Mutating a minibinder against an ASCH domain protein

The target is an ASCH domain protein from Actinomycetes.

Target sequence: MQTIGFHPDYLEPVRAGTKVTTVRYREDMVVGPAELVFDTQPTIALTGEVTGVRRTRLDELTDADARADGFADRDALIERLRTVHYPDLPDDADVTVVYFRADGPA

Starting binder: SRLRRLSSLFNRIGRMLDSGGNVDPRELLRVMRELYREVGKVDLTEYRAEQKRRYERGMRAVERYYRRNGYISLEVLREFKPIFLRLRYSFFQ

Modelled complex:
């Protein structure tokens, strides 16, 4: 079963259902069961499922994509990706939009 | 899961780095080396492998500093922290 690691900031949005995607760079994922692991103290894991995988470019992400990721708009999402996760992320980077459902505690 | 194990190690090191320099250097180095070892057991994306190499260089620089000086300065910890966080958040996004 694949695992998906999340920053602690995303636990509440994922549980609330306001974050239903994660945008990944140079990472493979497949549709199917997944464990969602949050780097909280202590670590929290939820069971879930990857429900879709869409390959696109960073410069093609939309405000709707950002809202599904739990951000107000595209600029907020890209700023977060570049400041926290990928400091050198190019504008034309190939990215994967991973769609998922969180079920509950693992 | 290996991510749960990595999370535990990242949390321990993060607390030490956030202590404002009030850390046992031998304990910090021990956990830094344990994290490096555990990351080496994971099948890595190319980005994660790059961050692992940067982490190794940073870890070795901290080790050399401690060997030469008998302590780890606050400035050395501040220089290491962003390297550590890039590795951490290559796994937890």

All structures and binding effects here are model predictions, and experiments might show something different.

The first mutant is E46N. The binder's E46 lies against the target's R26 and forms a salt bridge with it. Should E46N be adopted, the target is predicted to be held about as tightly. Asparagine is shorter and uncharged and only grazes R26, so the salt bridge seems dispensable. The starting binder remains the template, the best design so far, on which each mutant is built.

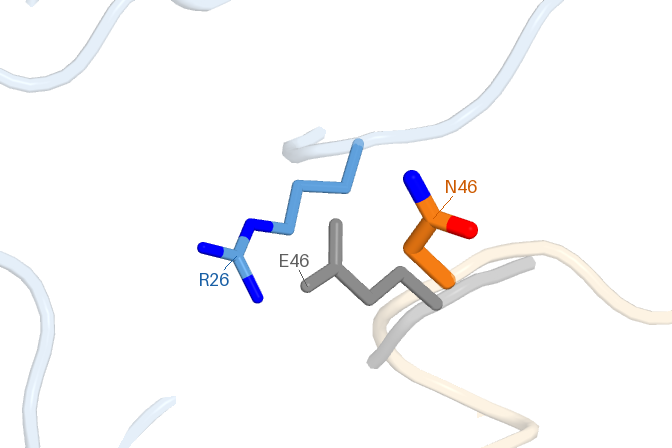
E46N beside the target's R26, with the old side chain in gray, the new one in orange and target residues in blue. These views use one predicted model apiece and draw its polar contacts as dashes; the discussion ignores those that don't recur across predictions.

L3Y/N11H changes two residues in the binder's first helix. L3 rests on the target's T3 and V37, while N11 touches Q41 and hydrogen bonds to the backbone of T40. When the pair is modeled, the complex is stabilized, and this mutant becomes the template. Y3 keeps the leucine's contacts and also reaches the target's G5, where the lack of a side chain may leave room for a ring. H11 sits against D39 and Q41 and hydrogen bonds to both the side chain and backbone of D39. Either mutation, or both, could account for the gain.

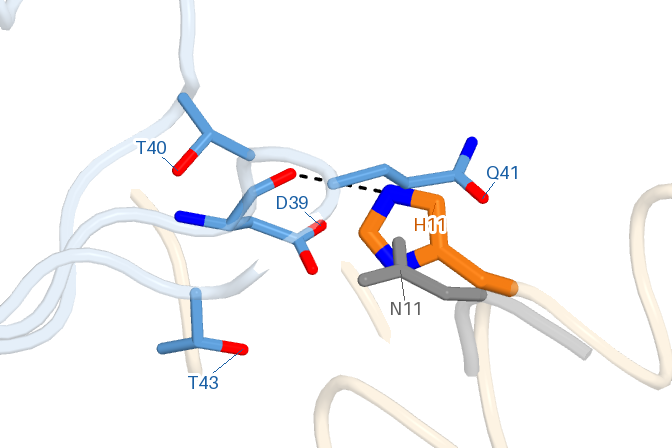
N11H with the target's D39, T40, Q41 and T43.

Consider Y47L, in the third helix, where the tyrosine touches the target's Y25, R26 and Y86 and hydrogen bonds to the backbone of H85. It tends to leave predicted binding alone, and the template keeps Y47. Leucine gives up Y25 and the hydrogen bond but still meets R26 and Y86, which may be contact enough.

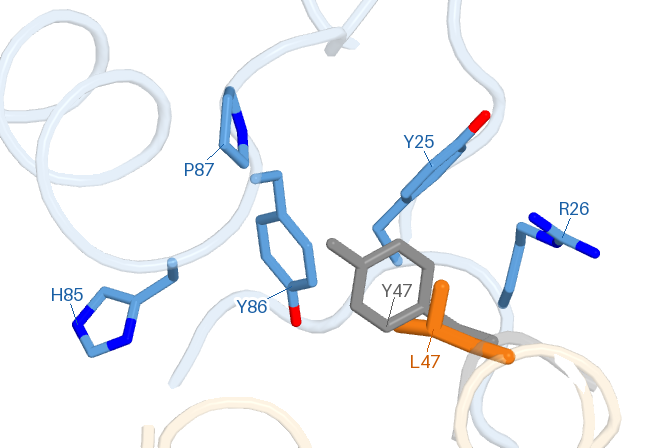
Y47L with the target's Y25, R26, H85, Y86 and P87.

V23F alters a binder loop residue that has no lasting contact with the target. With this mutation, the target is expected to be held more tightly, so F23 joins the template. The phenylalanine makes no lasting contact either, and the interface does not explain the gain. An effect on the binder's own fold is one possibility.

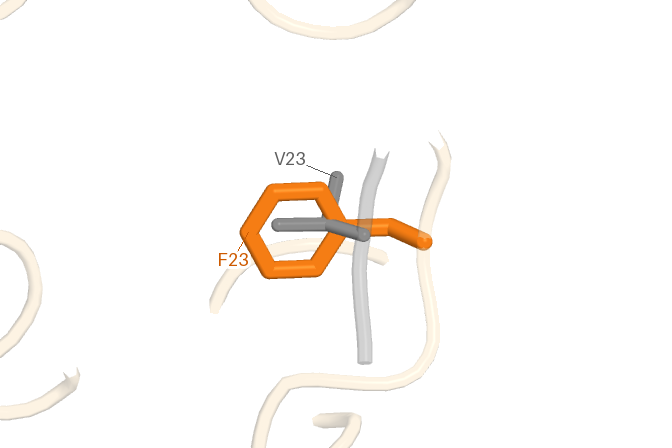
V23F, with no target residue near enough to draw.

R12Q removes a positive charge from the first helix, at another position without a steady partner on the target. When it is modeled, the complex is essentially unaffected. Glutamine finds no partner either, which is probably why little changes. R12 stays.

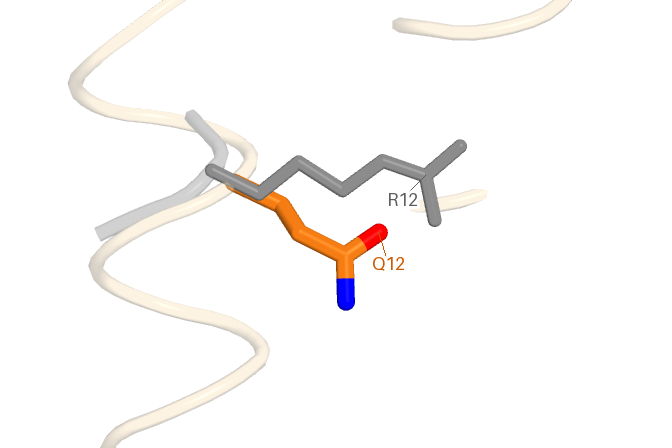
R12Q, with no target residue within drawing range.

Now take Q93Y, at the binder's C terminus. Q93 nestles against the target's R24, H85 and Y86, hydrogen bonds to Y86, and pairs its backbone with that of G5. The mutation tends to worsen predicted binding and is dropped. Tyrosine touches the same residues and adds a backbone bond to the target's H7, but the bond to Y86 disappears, as does one from the binder's Y89 backbone to H85. The site may suit a slim amide better than a bulky ring.

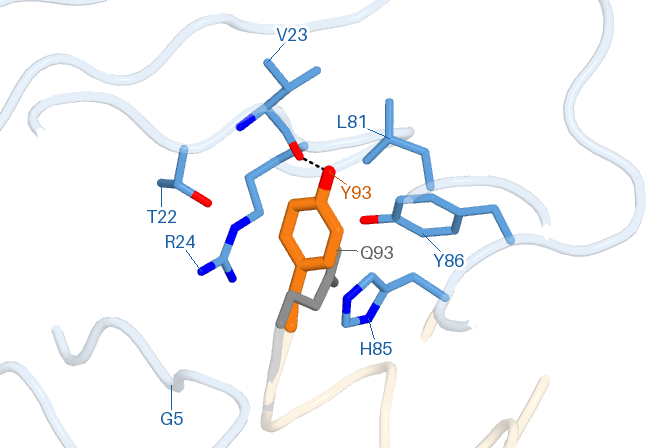
Q93Y among the target's G5, T22, V23, R24, L81, H85 and Y86.

Y47K puts a positive charge in place of the ring that lies on the target's Y25 and Y86 and bonds to the H85 backbone. Should it be adopted, the predicted grip will be much the same. Lysine touches R26, forms a salt bridge with E27, and hydrogen bonds to Y86 and the Y25 backbone. Meanwhile the binder's E46 loses its hold on R26, and Y89 its bond to H85. Gains and losses seem to cancel, and the template is unchanged.

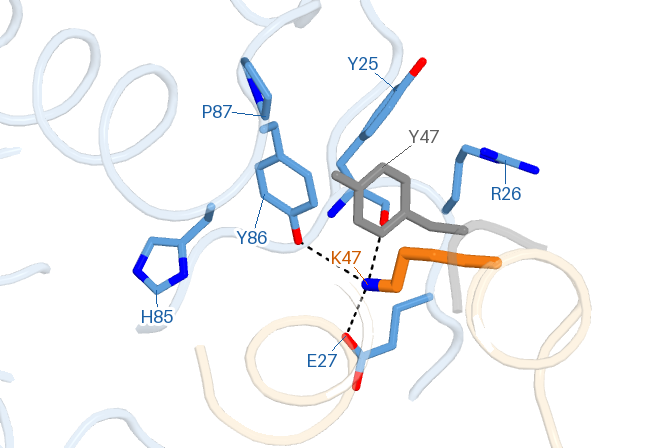
Y47K with the target's Y25, R26, E27, H85, Y86 and P87.

R86M is in the binder's fourth helix, where the arginine leans on the target's P87. The modeled complex is about as stable as before, so R86 is kept. Methionine leans on P87 too, suggesting that this contact uses the length of the side chain and has little need of its charge.

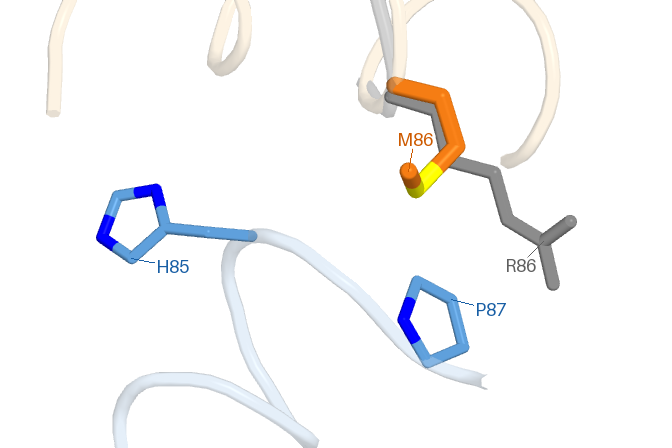
R86M near the target's H85 and P87.

Consider Y3L/Q93K. It restores leucine where the tyrosine covers the target's T3, G5 and V37, and replaces the glutamine that bonds to G5 and Y86. Predicted binding gets worse, and neither mutation is kept. L3 no longer reaches G5, and the binder's F92 slips off V37. K93 gains a salt bridge with E27 and a backbone bond to H7, but it loses the bond to Y86 and brings a positive charge close to the target's R24. Both changes have plausible costs, and this mutant cannot separate them.

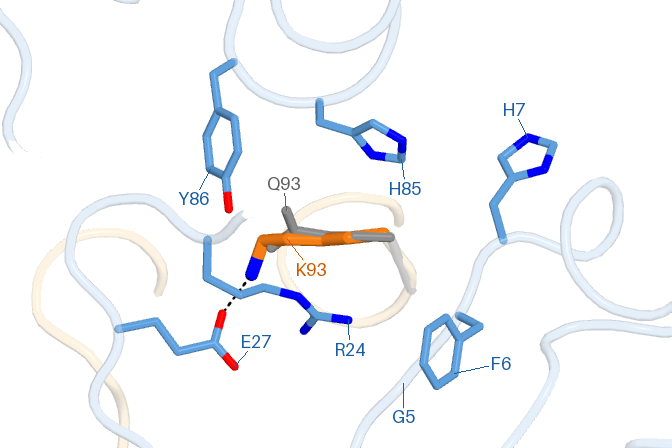
Q93K with the target's G5, F6, H7, R24, E27, H85 and Y86.

T45S trims a methyl group from a binder loop residue that touches the target's E27. With serine here, the target is predicted to be held more tightly, and S45 enters the template. It still touches E27, and the neighboring E46 now makes a backbone-to-backbone hydrogen bond with the target's R26. The smaller, unbranched side chain may let the loop settle where the two backbones can pair.

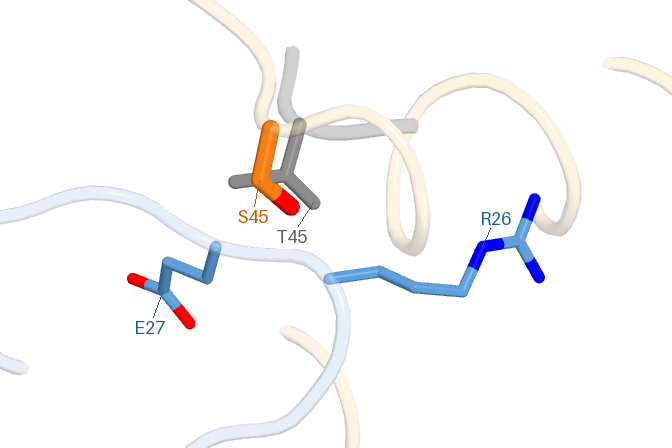
T45S beside the target's R26 and E27.

S7L/R86A replaces a first-helix serine that hydrogen bonds to the target's D39 and T43, along with the arginine resting on P87. When modeled, the complex is greatly destabilized, and the template stands. L7 presses on D39 and T43 without bonding to them, and A86 falls short of P87. The binder's Y3 also loses V37, and H11 loses part of its hold on D39. A new salt bridge from the binder's R54 to the target's D88 does not make up for this. Leucine may be crowding the first helix out of place, though the alanine could share the blame.

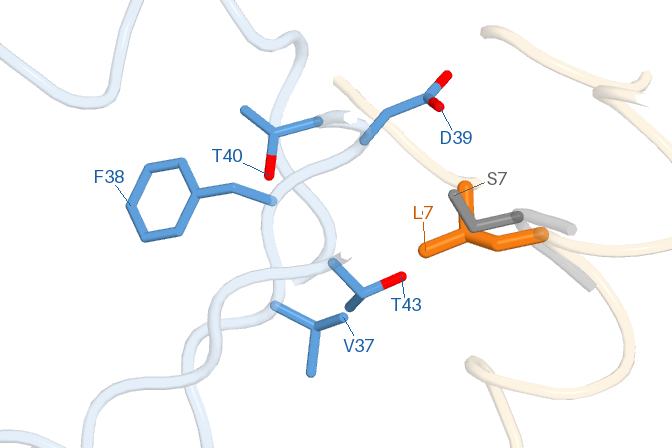
S7L with the target's V37, F38, D39, T40 and T43.

R86Q offers a neutral, polar alternative to the arginine on the target's P87. It tends to leave computed binding where it was and is not carried forward. Glutamine keeps the contact, as methionine does, so a fairly long side chain seems sufficient.

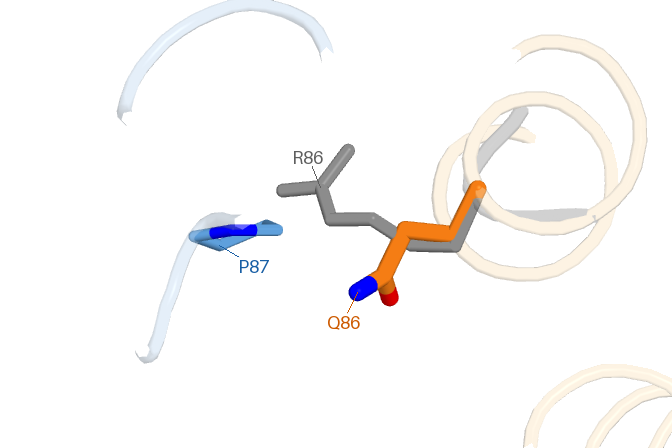
R86Q beside the target's P87.

S7G strips away the side chain that hydrogen bonds to the target's D39 and T43. Should it be adopted, the target is expected to be held more weakly, so S7 stays. Glycine hardly reaches either residue and also tends to loosen helices. Since neither glycine nor leucine can make the serine's bonds, a small hydroxyl side chain looks well matched to this polar spot.

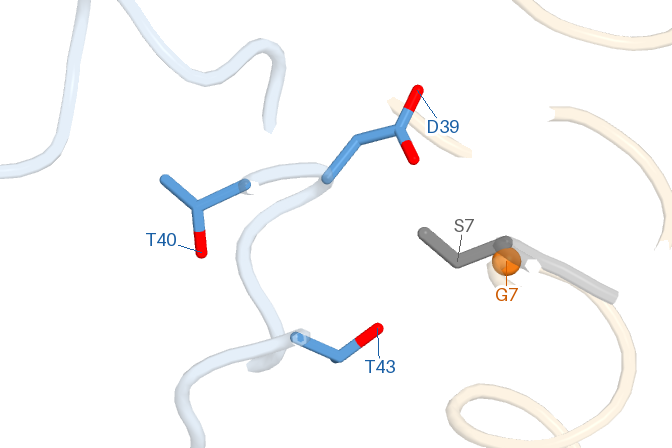
S7G with the target's D39, T40 and T43.

Y89L/Q93F changes two residues near the binder's end. Y89 lies on the target's H7 and V84, with its backbone bonded to H85, while Q93 bonds to G5 and Y86. The modeled complex is destabilized, and the pair is set aside. L89 retains only V84. F93 keeps the G5 backbone bond and its contacts with R24, H85 and Y86, but cannot hydrogen bond to Y86. That loss is common to all three replacements of Q93, although here the smaller residue at 89 may matter too.

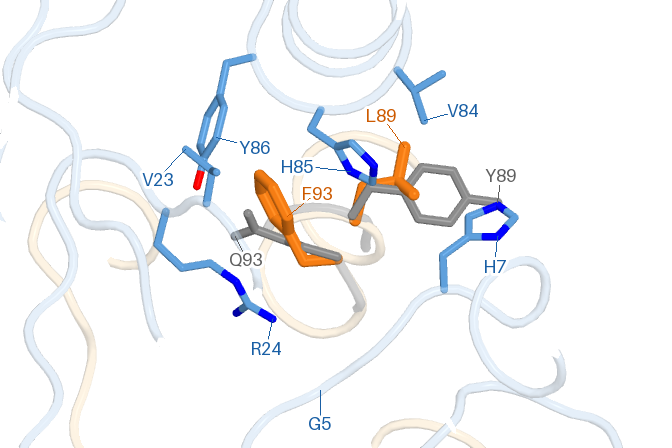
Y89L/Q93F with the target's G5, H7, V23, R24, V84, H85 and Y86.

Next consider E46L. The glutamate now meets the target's R26 through side-chain contact, a salt bridge and a backbone bond. The mutation makes little difference to predicted binding, and E46 remains. Leucine keeps everything but the salt bridge, which again suggests that the charge contributes little.

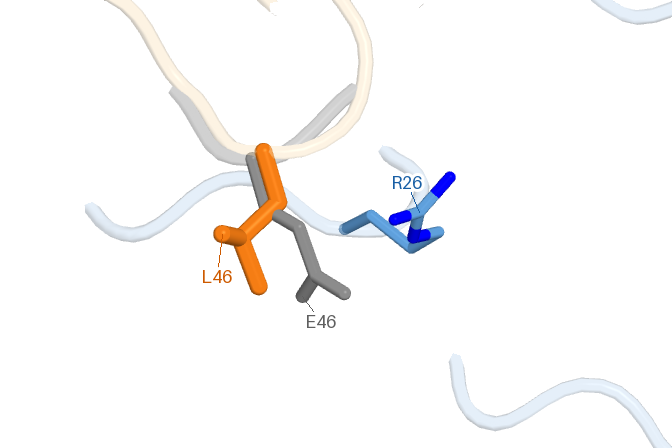
E46L against the target's R26.

R48H replaces a third-helix arginine that forms a salt bridge with the target's E27 but also sits near the positive R24. With histidine, the target should be held about equally well in the model, and the template keeps R48. H48 only brushes E27. Losing an attraction and a repulsion together may come out even.

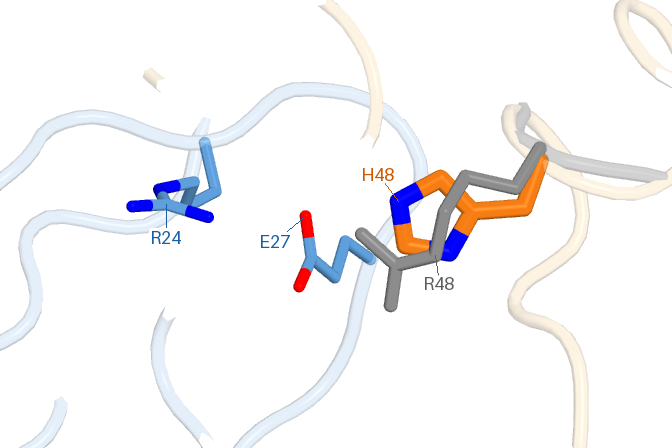
R48H with the target's R24 and E27.

F92Q swaps out the ring in the binder's tail that spreads over the target's G5, F6, V37 and D39. When it is modeled, the complex is strongly destabilized, so F92 is retained. Glutamine touches F6, H7 and D39 and makes hydrogen bonds to D39 and H85, but leaves G5 and V37. The binder's S7 also loses its bond to T43, and Y89 its bond to H85. New polar contacts apparently cannot replace a flat, hydrophobic ring on this patch.

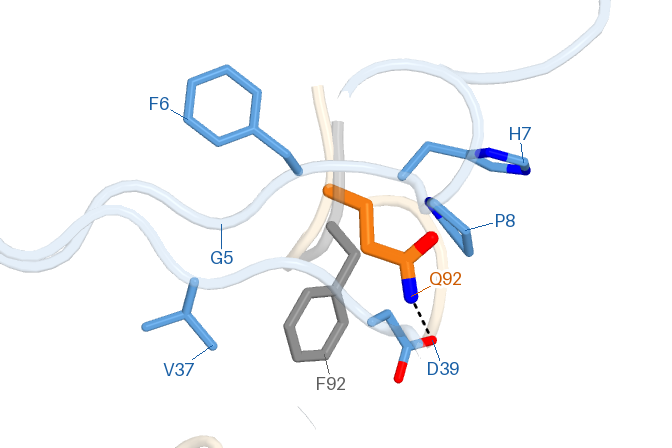
F92Q with the target's G5, F6, H7, P8, V37 and D39.

Consider E46Q, which neutralizes the glutamate paired with the target's R26 while preserving its shape. It tends to leave predicted binding alone and is not taken up. Glutamine keeps the backbone bond and side-chain contact. As with asparagine and leucine, the salt bridge seems not to be missed.

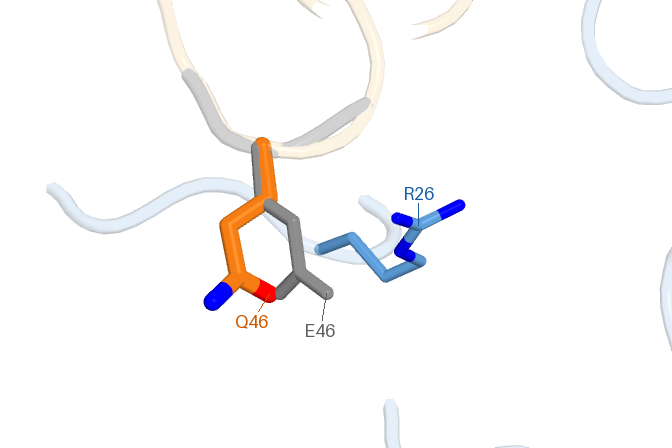
E46Q against the target's R26.

Y3Q puts an amide in place of the ring lying across the target's T3, G5 and V37. Should it be adopted, the target is predicted to be held far more weakly, so Y3 stays. Glutamine still touches T3 and V37 but, like leucine, misses G5. Because this mutation comes alone, it shows that position 3 matters in the model, probably because a broad ring covers this surface better than a narrow, polar side chain.

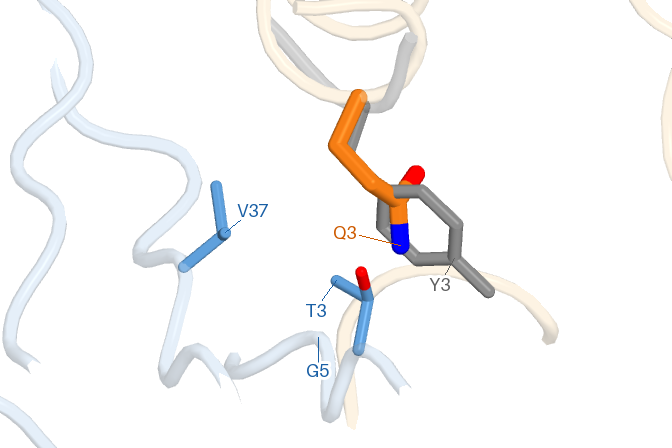
Y3Q with the target's T3, G5 and V37.

The best design overall is L3Y/N11H/V23F/T45S. It is predicted to bind far better than the starting binder, and its interface is modeled with confidence.

Final binder: SRYRRLSSLFHRIGRMLDSGGNFDPRELLRVMRELYREVGKVDLSEYRAEQKRRYERGMRAVERYYRRNGYISLEVLREFKPIFLRLRYSFFQ

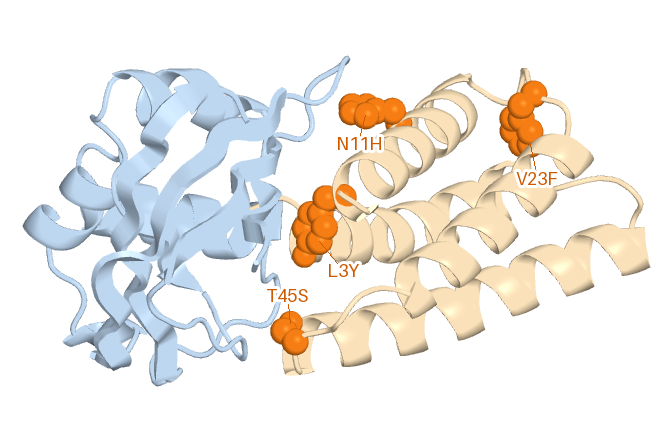
The whole final complex, with the target in pale blue, the binder in pale orange and side chains that differ from the start as orange spheres.

The predictions favor aromatic rings at binder positions 3 and 92, covering the target's strand surface around G5 and V37. Glutamine at either position is very costly. Beside this patch they favor a small hydrogen-bonding serine at 7, facing the target's D39 and T43, and a glutamine at 93 that bonds to Y86. Glycine at 7 and tyrosine at 93 are best avoided, and leucine at 7 and lysine or phenylalanine at 93 are suspect. H11 against the target's D39 and Q41, and Y89 against H7 and V84, are reasonable to keep, though neither was changed alone.

The predictions also favor serine at binder position 45, which accompanies backbone pairing with the target's R26, and phenylalanine at 23, for reasons the contacts do not reveal. Positions 12, 46, 47, 48 and 86 tolerate every single mutation tried, even those that add or remove a salt bridge. In these models, the target rewards well-placed rings and hydrogen bonds more than charge pairing.